# Editing a nanobody against an SCO family protein

The target was an SCO family protein from Pseudomonadota.

Target sequence: MMAEKAKEGNVHVQIHDEVLRDQDGREVRFKRDILDDRVVVMDFVYTTCTTVCPVLTALMKKLQDRLGERLGKDVFLVSVTVDPVHDTPSKLKAYASRHGAKAGWIWLTGEKHRVDKVLKGLGAYSADYTQHPAMVLVGDAGSGEWKRFYGFPSIDQIEKAVEALLAKRGQ

Starting nanobody (both chains numbered sequentially, without an antibody scheme): QVQLVESGGGLVQAGGSLRLSCAASGSIDSDAIMGWYRQAPGKQRELVAAIISPDDTLYADSVKGRFTLSRDNAKNTVYLQMNSLKPEDTAVYYCNVMLRRFYWGQGTQVTVSS

Backbone model:
């Protein structure tokens, strides 16, 4: 009976289709190339964070392992930096590699004003990025259905949200 | 609210061992993420180990193979067994539980002398 456990909620987000860069330096449109036609699990990190980000990234890694062959097909993991000035594509790639990220886990940075606009639309922006609250978004841009978890959701909570969205896509 | 009480810190010679305990008040689900962080003087607090699910424990690279984190759900307690201690392990060690936000214990000092 945990009053403080991560709270799931249906949310409305605004998806700004800004041009960002992935961990390989490729230009990608945030909605058109990353979010459309798939279920995504999205978190928000910065590579110099020594407290919350290692744990969030480990949760995403465990989710990657549980998704197996579905990763990179119907379901993608997306990590967006909240510190795009420091987190260049190569720094994100090194961070992703150190944490065992595989294909289907996309890491995004870009010009600060573009990344900030994306973060604001998602409700993930903070003027001081070190004060950014922990959160995970699970959603389907095609249907407009998004769930937000504040804090540290369990893997089972995330998987349940993913499975619900996948089931709706099969209808 | 969750309150966390650490114990087991102290002074130990390099190569020695210590076992830290952290008892949590209240009811905490078995899948709540619990762990240990440490902070040396002048440095940022950093992750040492965390049980991220009942079957998965995350360790910092600097402690892998030397430290073991375990959990006793019946006692609402986590234990950090620290072996092959080095002077660079000297820090205040903080227990935490990760819910909507981090909840921290008061900290216990570990000092490893050469």
């Amino acid at each position: 009976m945990m009053a403080e456990k991560a709270k799931e909620g249906n949310v409305h987000v605004q998806i700004h289709d800004e041009v960002l860069r992935d961990q390989d330096g490729r230009e990608v449109r945030f909605k058109r190339d990353i979010l459309d036609d798939r279920v995504v699990v999205m978190d928000f990190v910065y590579t110099t964070c020594t407290t919350v980000c290692p744990v969030l990234t480990a949760l995403m890694k465990k989710l990657q392992d549980r998704l197996g062959e579905r990763l990179g097909k119907d379901v993608f993991l997306v990590s967006v930096t909240v510190d795009p000035v420091h987190d260049t594509p190569s720094k994100l790639k090194a961070y992703a590699s150190r944490h065992g990220a595989k294909a289907g886990w996309i890491w995004l940075t870009g010009e600060k004003h573009r990344v900030d606009k994306v973060l604001k639309g998602l409700g993930a922006y903070s003027a001081d990025y070190t004060q950014h609250p922990a959160m995970v978004l699970v959603g389907d841009a095609g249907s407009g259905e998004w769930k937000r978890f504040y804090g540290f959701p369990s893997i089972d909570q995330i998987e349940k949200a993913v499975e619900a969205l996948l089931a709706k896509r099969g209808q | 609210q969750v309150q966390l009480v650490e114990s087991g810190g102290g002074l130990v010679q390099a190569g020695g061992s210590l076992r830290l305990s952290c008892a949590a008040s209240g009811s905490i689900d078995s899948d709540a993420i619990m762990g240990w962080y440490r902070q040396a003087p002048g440095k940022q607090r950093e992750l040492v180990a965390a049980i991220i699910s009942p079957d998965d424990t995350l360790y910092a690279d600097s402690v892998k193979g030397r430290f073991t984190l375990s959990r006793d759900n019946a006692k609402n307690t986590v234990y950090l067994q620290m072996n092959s201690l080095k002077p660079e392990d000297t820090a205040v060690y903080y227990c935490n539980v990760m819910l909507r936000r981090f909840y921290w214990g008061q900290g216990t000092q570990v000092t490893v002398s050469s």

All structures and binding outcomes here were predicted by computer, not measured.

## The CDRs and the target's N-terminus

In this binder, Arg100 to Val boosted predicted binding. The CDR3 arginine had sat close to the target's Lys7, and removing that like charge probably helped. Valine kept the backbone hydrogen bond to target Glu4, still packed against Lys7 and added Ala6. This mutant became the template, the design on which further edits were made.

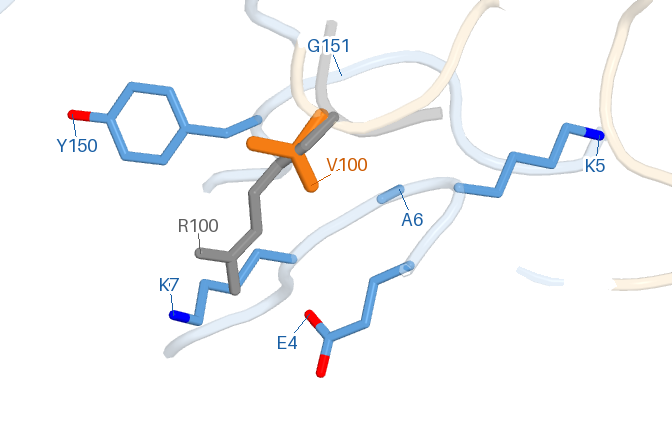
Arg100 to Val beside target Glu4, Ala6 and Lys7, with the old side chain gray, the new one orange and target residues blue. Throughout, dashed lines are the polar contacts of just the one model drawn; the text follows the consensus of the predictions, so the two can differ.

Following Thr57 to Ile and Leu58 to Ala in CDR2, modelled binding was reduced. Position 57 made no lasting contact either way, while alanine only grazed target Ala58, which leucine had packed against. The shorter side chain may have left a gap.

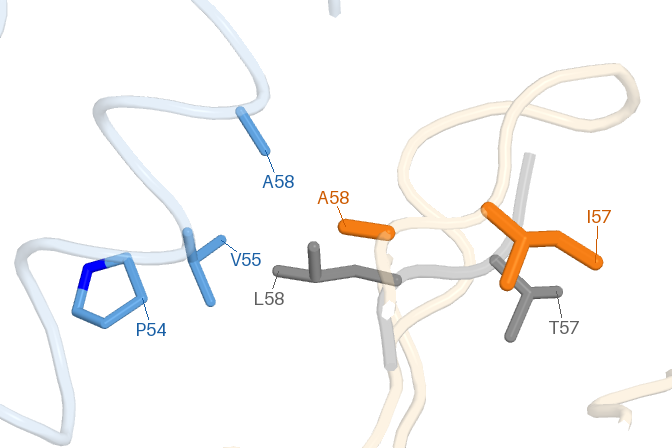
Thr57 to Ile and Leu58 to Ala, with target Pro54, Val55 and Ala58.

The mutant with Asp29 to Ile and Met98 to Phe was predicted to engage the target far less strongly than the template did. Position 29 lost its faint contact with target Lys5. Met98 had packed against target Val55 and Phe152, but phenylalanine kept only Phe152, perhaps because a rigid ring fitted less well.

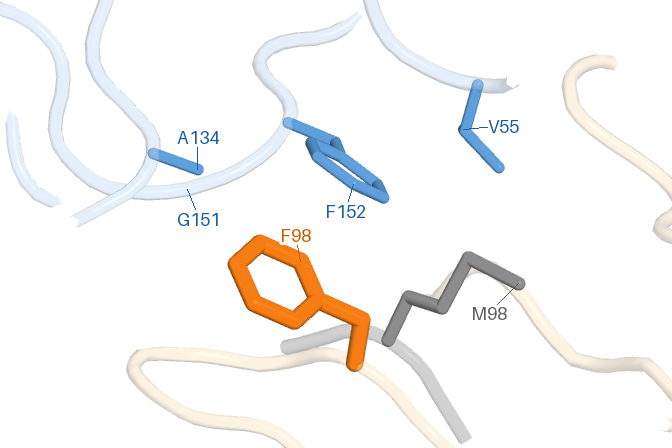
Met98 to Phe, with target Val55 and Phe152.

What Ile28 to Leu and Ala32 to Leu did to computed binding was weaken it. In CDR1, Leu28 gained a marginal contact with target Ala3 and position 32 lost one with Lys5. These small changes did not explain the drop.

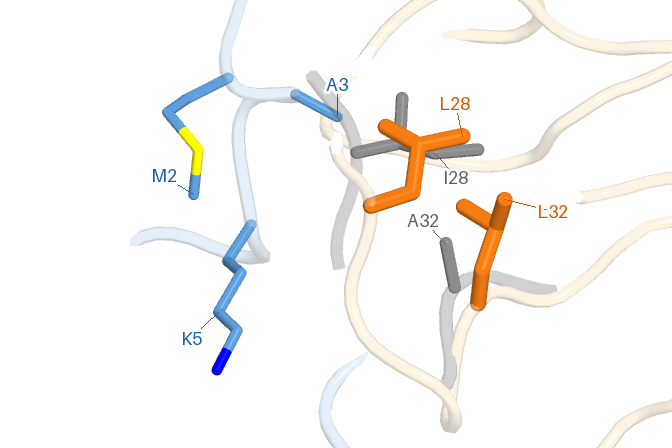
Ile28 to Leu and Ala32 to Leu, with target Met2, Ala3 and Lys5.

After Ser27 to Val, the target was expected to be bound worse than by the template. Serine had packed against target Met2 and formed a backbone hydrogen bond with Ala3. Valine only brushed them, so its branched side chain may have disturbed the backbone pairing.

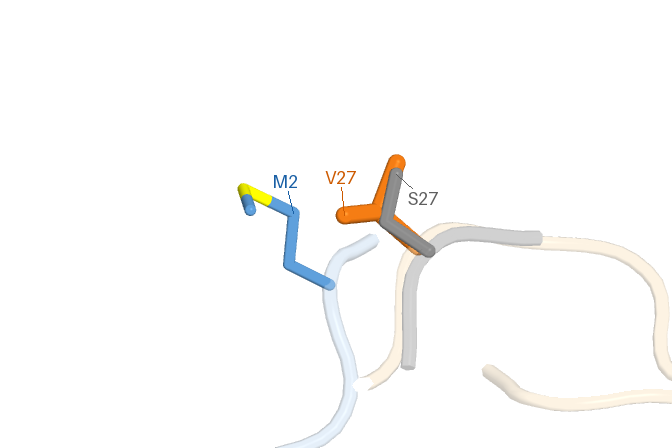
Ser27 to Val, with target Met2.

## The target's helix and the Phe152 loop

Asp56 to Arg, Leu58 to Ala and Met98 to Leu together cut predicted binding sharply. No reliable pose emerged, so the new contacts were unknown. The edits replaced a salt-bridge partner of target Lys62 with a like charge and changed both residues packing against target Ala58 and Val55 at those positions; any of this could have hurt.

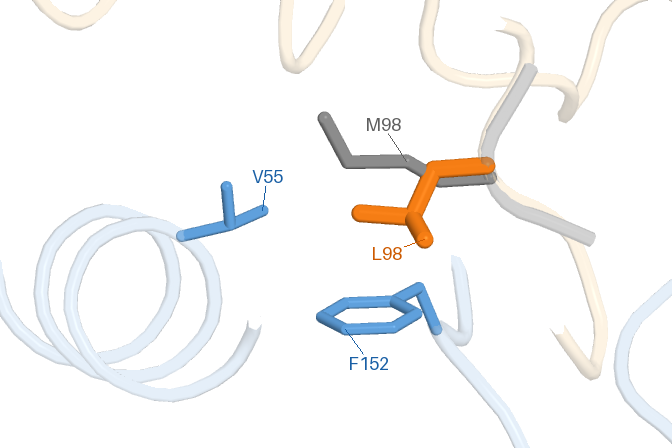
Met98 to Leu, with target Val55 and Phe152.

Following Ile52 to Val, Leu58 to Met and Phe102 to Leu, computed binding was greatly reduced. Yet the binder's Val52 added target Leu59, Met58 added Pro54 and Val55, and Leu102 kept its partners. The binder's Asp56 did lose its salt bridge to target Lys62, which may have outweighed the extra packing.

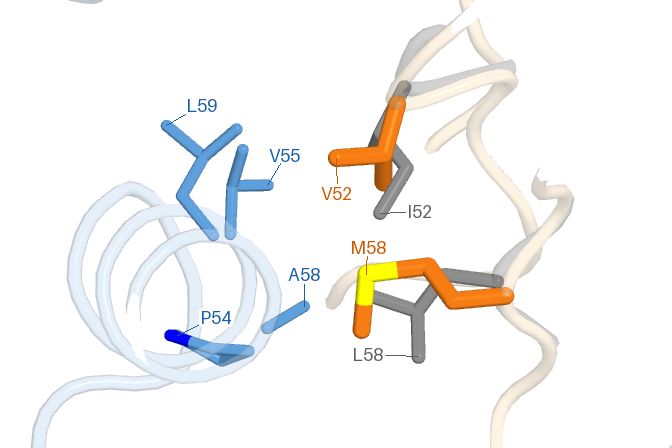
Ile52 to Val and Leu58 to Met, with target Pro54, Val55, Ala58 and Leu59.

## The loops around target Lys5

The Ala32 to Gly mutant engaged the target less strongly in the model than the template did. Alanine had only skimmed target Lys5, but without it the binder's Leu99 and Val100 also lost some N-terminal packing. Its methyl group may have helped position the loops.

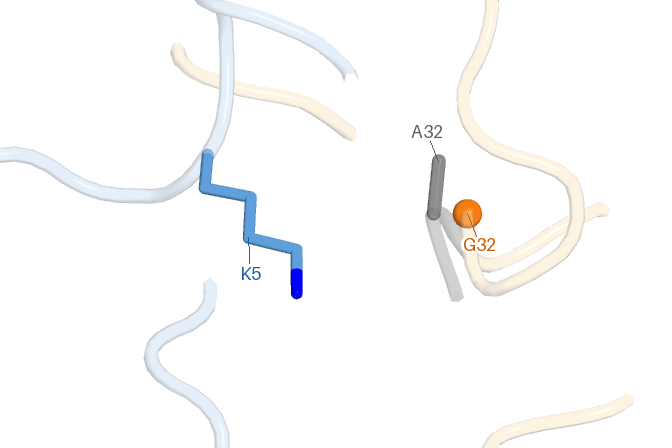
Ala32 to Gly, with target Lys5.

The predicted effect of Leu99 to Val was to weaken binding. Position 99 gave up target Ala3 and gained a backbone hydrogen bond to Phe152, while the binder's Val100 lost its bond to Glu4 and its packing on Ala6. That seemed a poor exchange.

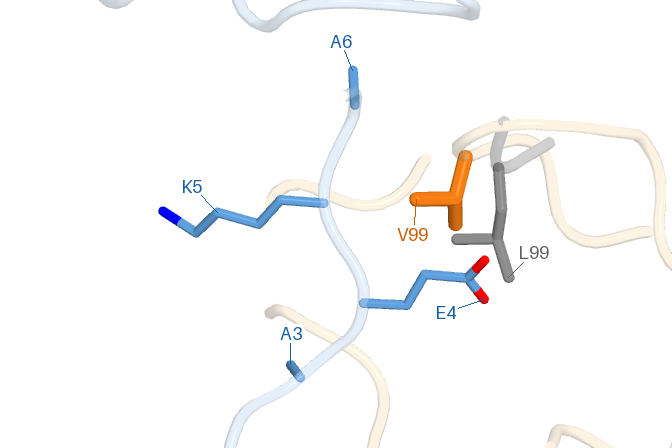
Leu99 to Val, with target Ala3, Glu4, Lys5 and Ala6.

With Ser53 to Asp and Leu99 to Gly, the target was predicted to be bound better than by the template. Asp53 formed a salt bridge with target Lys62, which serine had hardly reached, although the binder's Asp55 lost its own. Glycine traded leucine's packing on target Ala3, Glu4 and Lys5 for light contacts. Neither edit was tested alone, and both went into the new template.

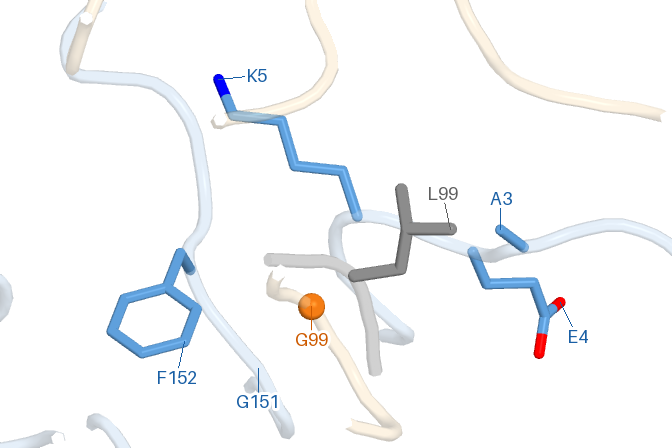
Leu99 to Gly, with target Ala3, Glu4, Lys5, Gly151 and Phe152.

In this binder, Ile33 to Gly, Gly99 to Asn and Val100 to Glu reduced modelled binding. The pose shifted, and position 33 lost its packing against target Lys5, Val55 and Phe152. Asn99 made only faint contacts, while Glu100 lost target Ala6, Lys7 and the backbone bond to Glu4. The loss of nonpolar packing was a plausible cause.

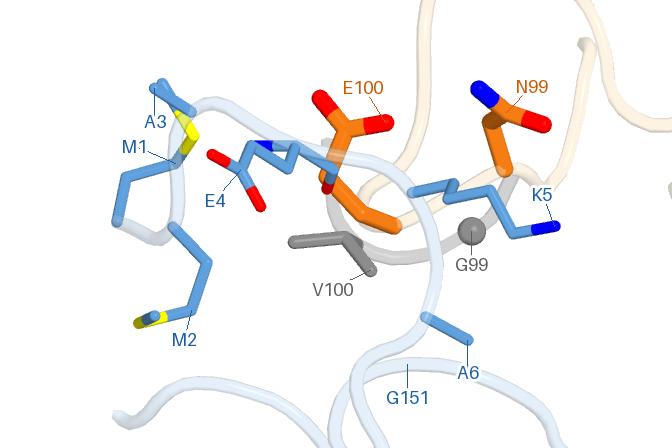
Gly99 to Asn and Val100 to Glu, with target Glu4, Lys5, Ala6 and Gly151.

Following Ser27 to His, Asp29 to Tyr and Asp53 to Ser, predicted binding fell steeply. His27 lacked the backbone bond to target Ala3, as Val27 had. Tyr29 packed against target Glu4 and Lys5 instead of Met2, and Ser53 gave up the Lys62 salt bridge. The lost polar contacts may both have mattered.

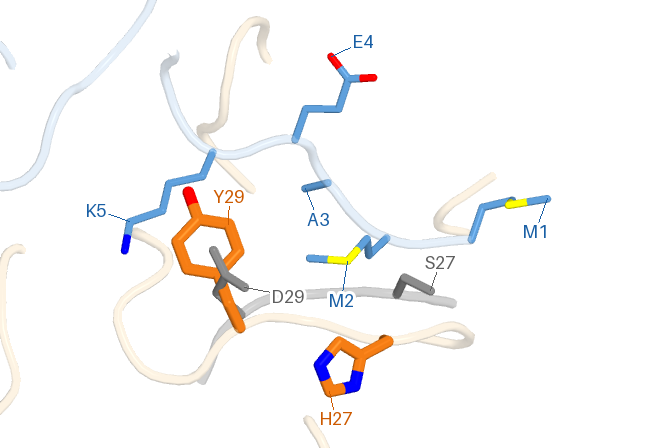
Ser27 to His and Asp29 to Tyr near target Met2, Ala3, Glu4 and Lys5, with the old binder laid onto the new pose.

## CDR1 and CDR2 across the target surface

The mutant with Ile33 to Phe, Pro54 to Glu and Phe102 to Met was computed to engage the target more strongly than the template did. Phe33 kept isoleucine's partners and also reached target Leu59. Where proline had made no stable contact, Glu54 formed salt bridges with target Lys62 and Arg66, despite lying near Asp156. Met102 held target Val52 and Phe152 more loosely, and the binder's Asp53 traded target Lys62 for Ser154 and the Ile155 backbone. Fuller packing and charge pairing were both plausible causes, and all three edits entered the template.

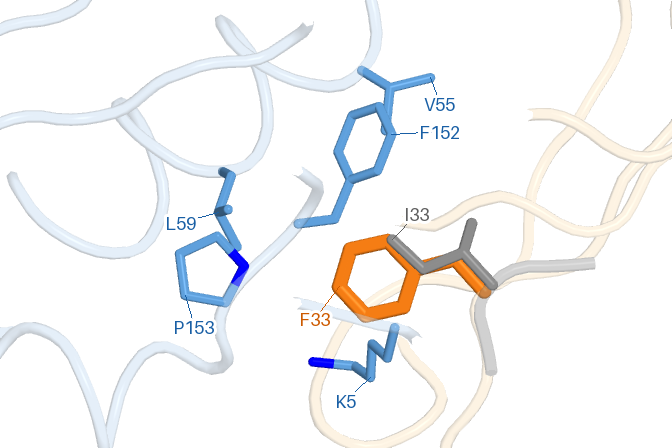
Ile33 to Phe, with target Lys5, Val55, Leu59 and Phe152.

What Ala32 to Glu did to predicted binding was weaken it greatly. Glutamate formed no salt bridge with nearby target Lys5. The binder's Phe33 lost Lys5, and Ser27 lost Met2 and Ala3, suggesting that the larger, charged side chain unsettled CDR1.

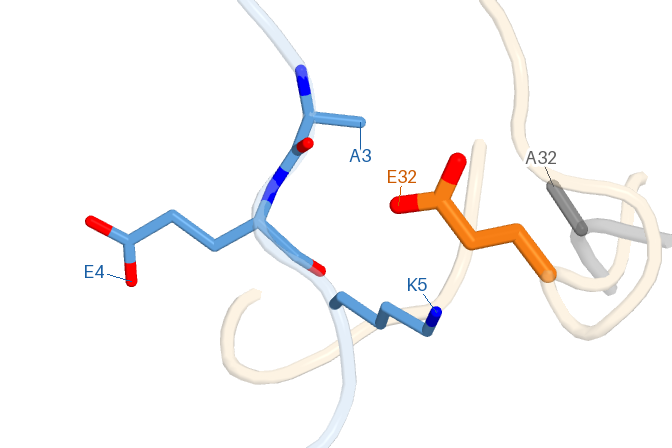
Ala32 to Glu, with target Ala3, Glu4 and Lys5.

After Leu58 to Thr, the target was expected to be bound about as well as by the template. Threonine kept target Ala58 but lost Val55. New salt bridges, from binder Asp53 to target Lys5 and binder Asp61 to target Arg98, may have compensated. The template kept leucine.

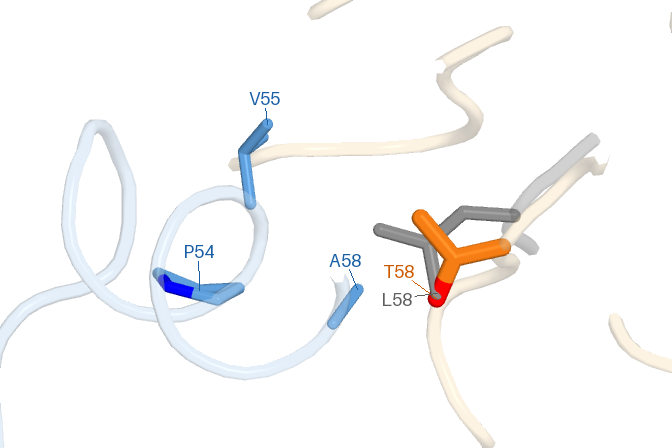
Leu58 to Thr, with target Pro54, Val55 and Ala58.

In this binder, Asp31 to Trp sharply reduced computed binding. Aspartate had packed against target Lys5, whereas tryptophan merely grazed Met1 and Met2. The binder's Phe33 lost Lys5 too, so an acidic side chain probably suited this lysine better.

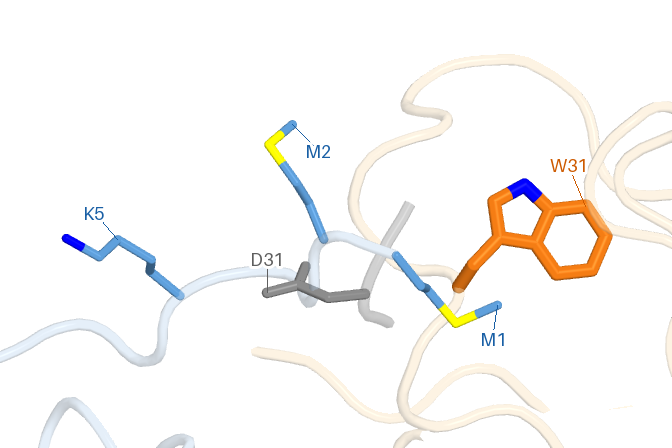
Asp31 to Trp, with target Met1, Met2 and Lys5.

Following Asp31 to Ser and Leu58 to Ala, modelled binding was reduced. Serine scarcely reached target Lys5, and alanine lost target Val55 and most of its contact with Ala58. Either shortening could have been responsible.

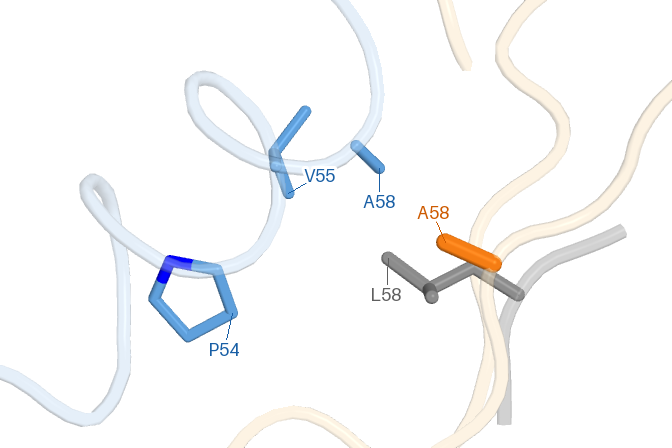
Leu58 to Ala, with target Pro54, Val55 and Ala58.

The mutant with Ile52 to Val, Met98 to Leu and Tyr103 to Arg was predicted to engage the target far less strongly than the template did. The binder's Val52 exchanged light helix contacts for packing on target Leu59, and Leu98 kept methionine's partners. Arg103 lost tyrosine's contact with target Ala3, as did the binder's Val2, and Ser27 lost its backbone bond there. Loosening of the target's N-terminus was one possible cause.

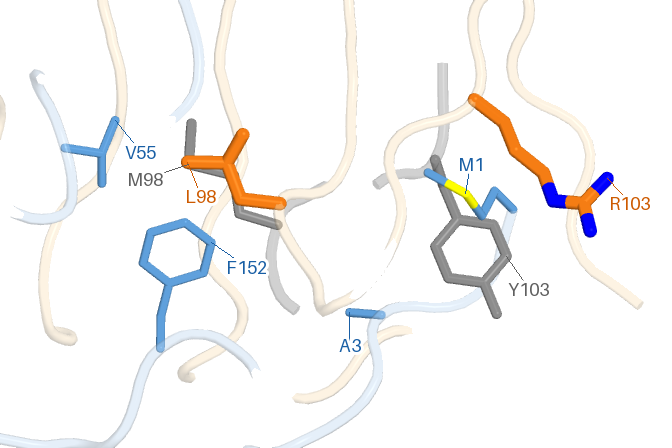
Met98 to Leu and Tyr103 to Arg, with target Ala3, Val55 and Phe152.

## What this target wants from a binder

The best design combined Ile33 to Phe, Ser53 to Asp, Pro54 to Glu, Leu99 to Gly, Arg100 to Val and Phe102 to Met. It was predicted to bind far better than the start, with a confidently modelled interface.

Final sequence: QVQLVESGGGLVQAGGSLRLSCAASGSIDSDAFMGWYRQAPGKQRELVAAIIDEDDTLYADSVKGRFTLSRDNAKNTVYLQMNSLKPEDTAVYYCNVMGVRMYWGQGTQVTVSS

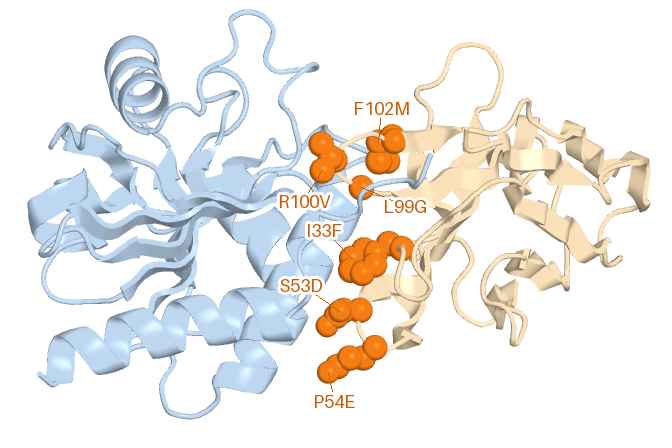
The final complex, with the target pale blue, the binder pale orange and side chains that differ from the start as orange spheres.

The predictions favored nonpolar cover for the target's Val55, Ala58, Leu59 and Phe152, supplied by binder Phe33, Met98 and Leu58, with threonine tolerated at 58. They favored an acidic CDR2, where Glu54 and Asp56 met the target's basic helix residues and Asp53 bonded to its Ile155 backbone. The unedited framework residues Tyr37, Arg45 and Leu47 hydrogen-bonded to target Thr50 and Thr51.

Along the target's N-terminus, the predictions favored small Ser27 and nonpolar Val100, each making a backbone bond, with Asp31 beside target Lys5 and alanine at 32. They disfavored arginine at 100, valine at 27, tryptophan at 31, and glycine or glutamate at 32. Every mutant that replaced Met98 or Ile52, or put alanine at 58, also fared worse, though always alongside other edits.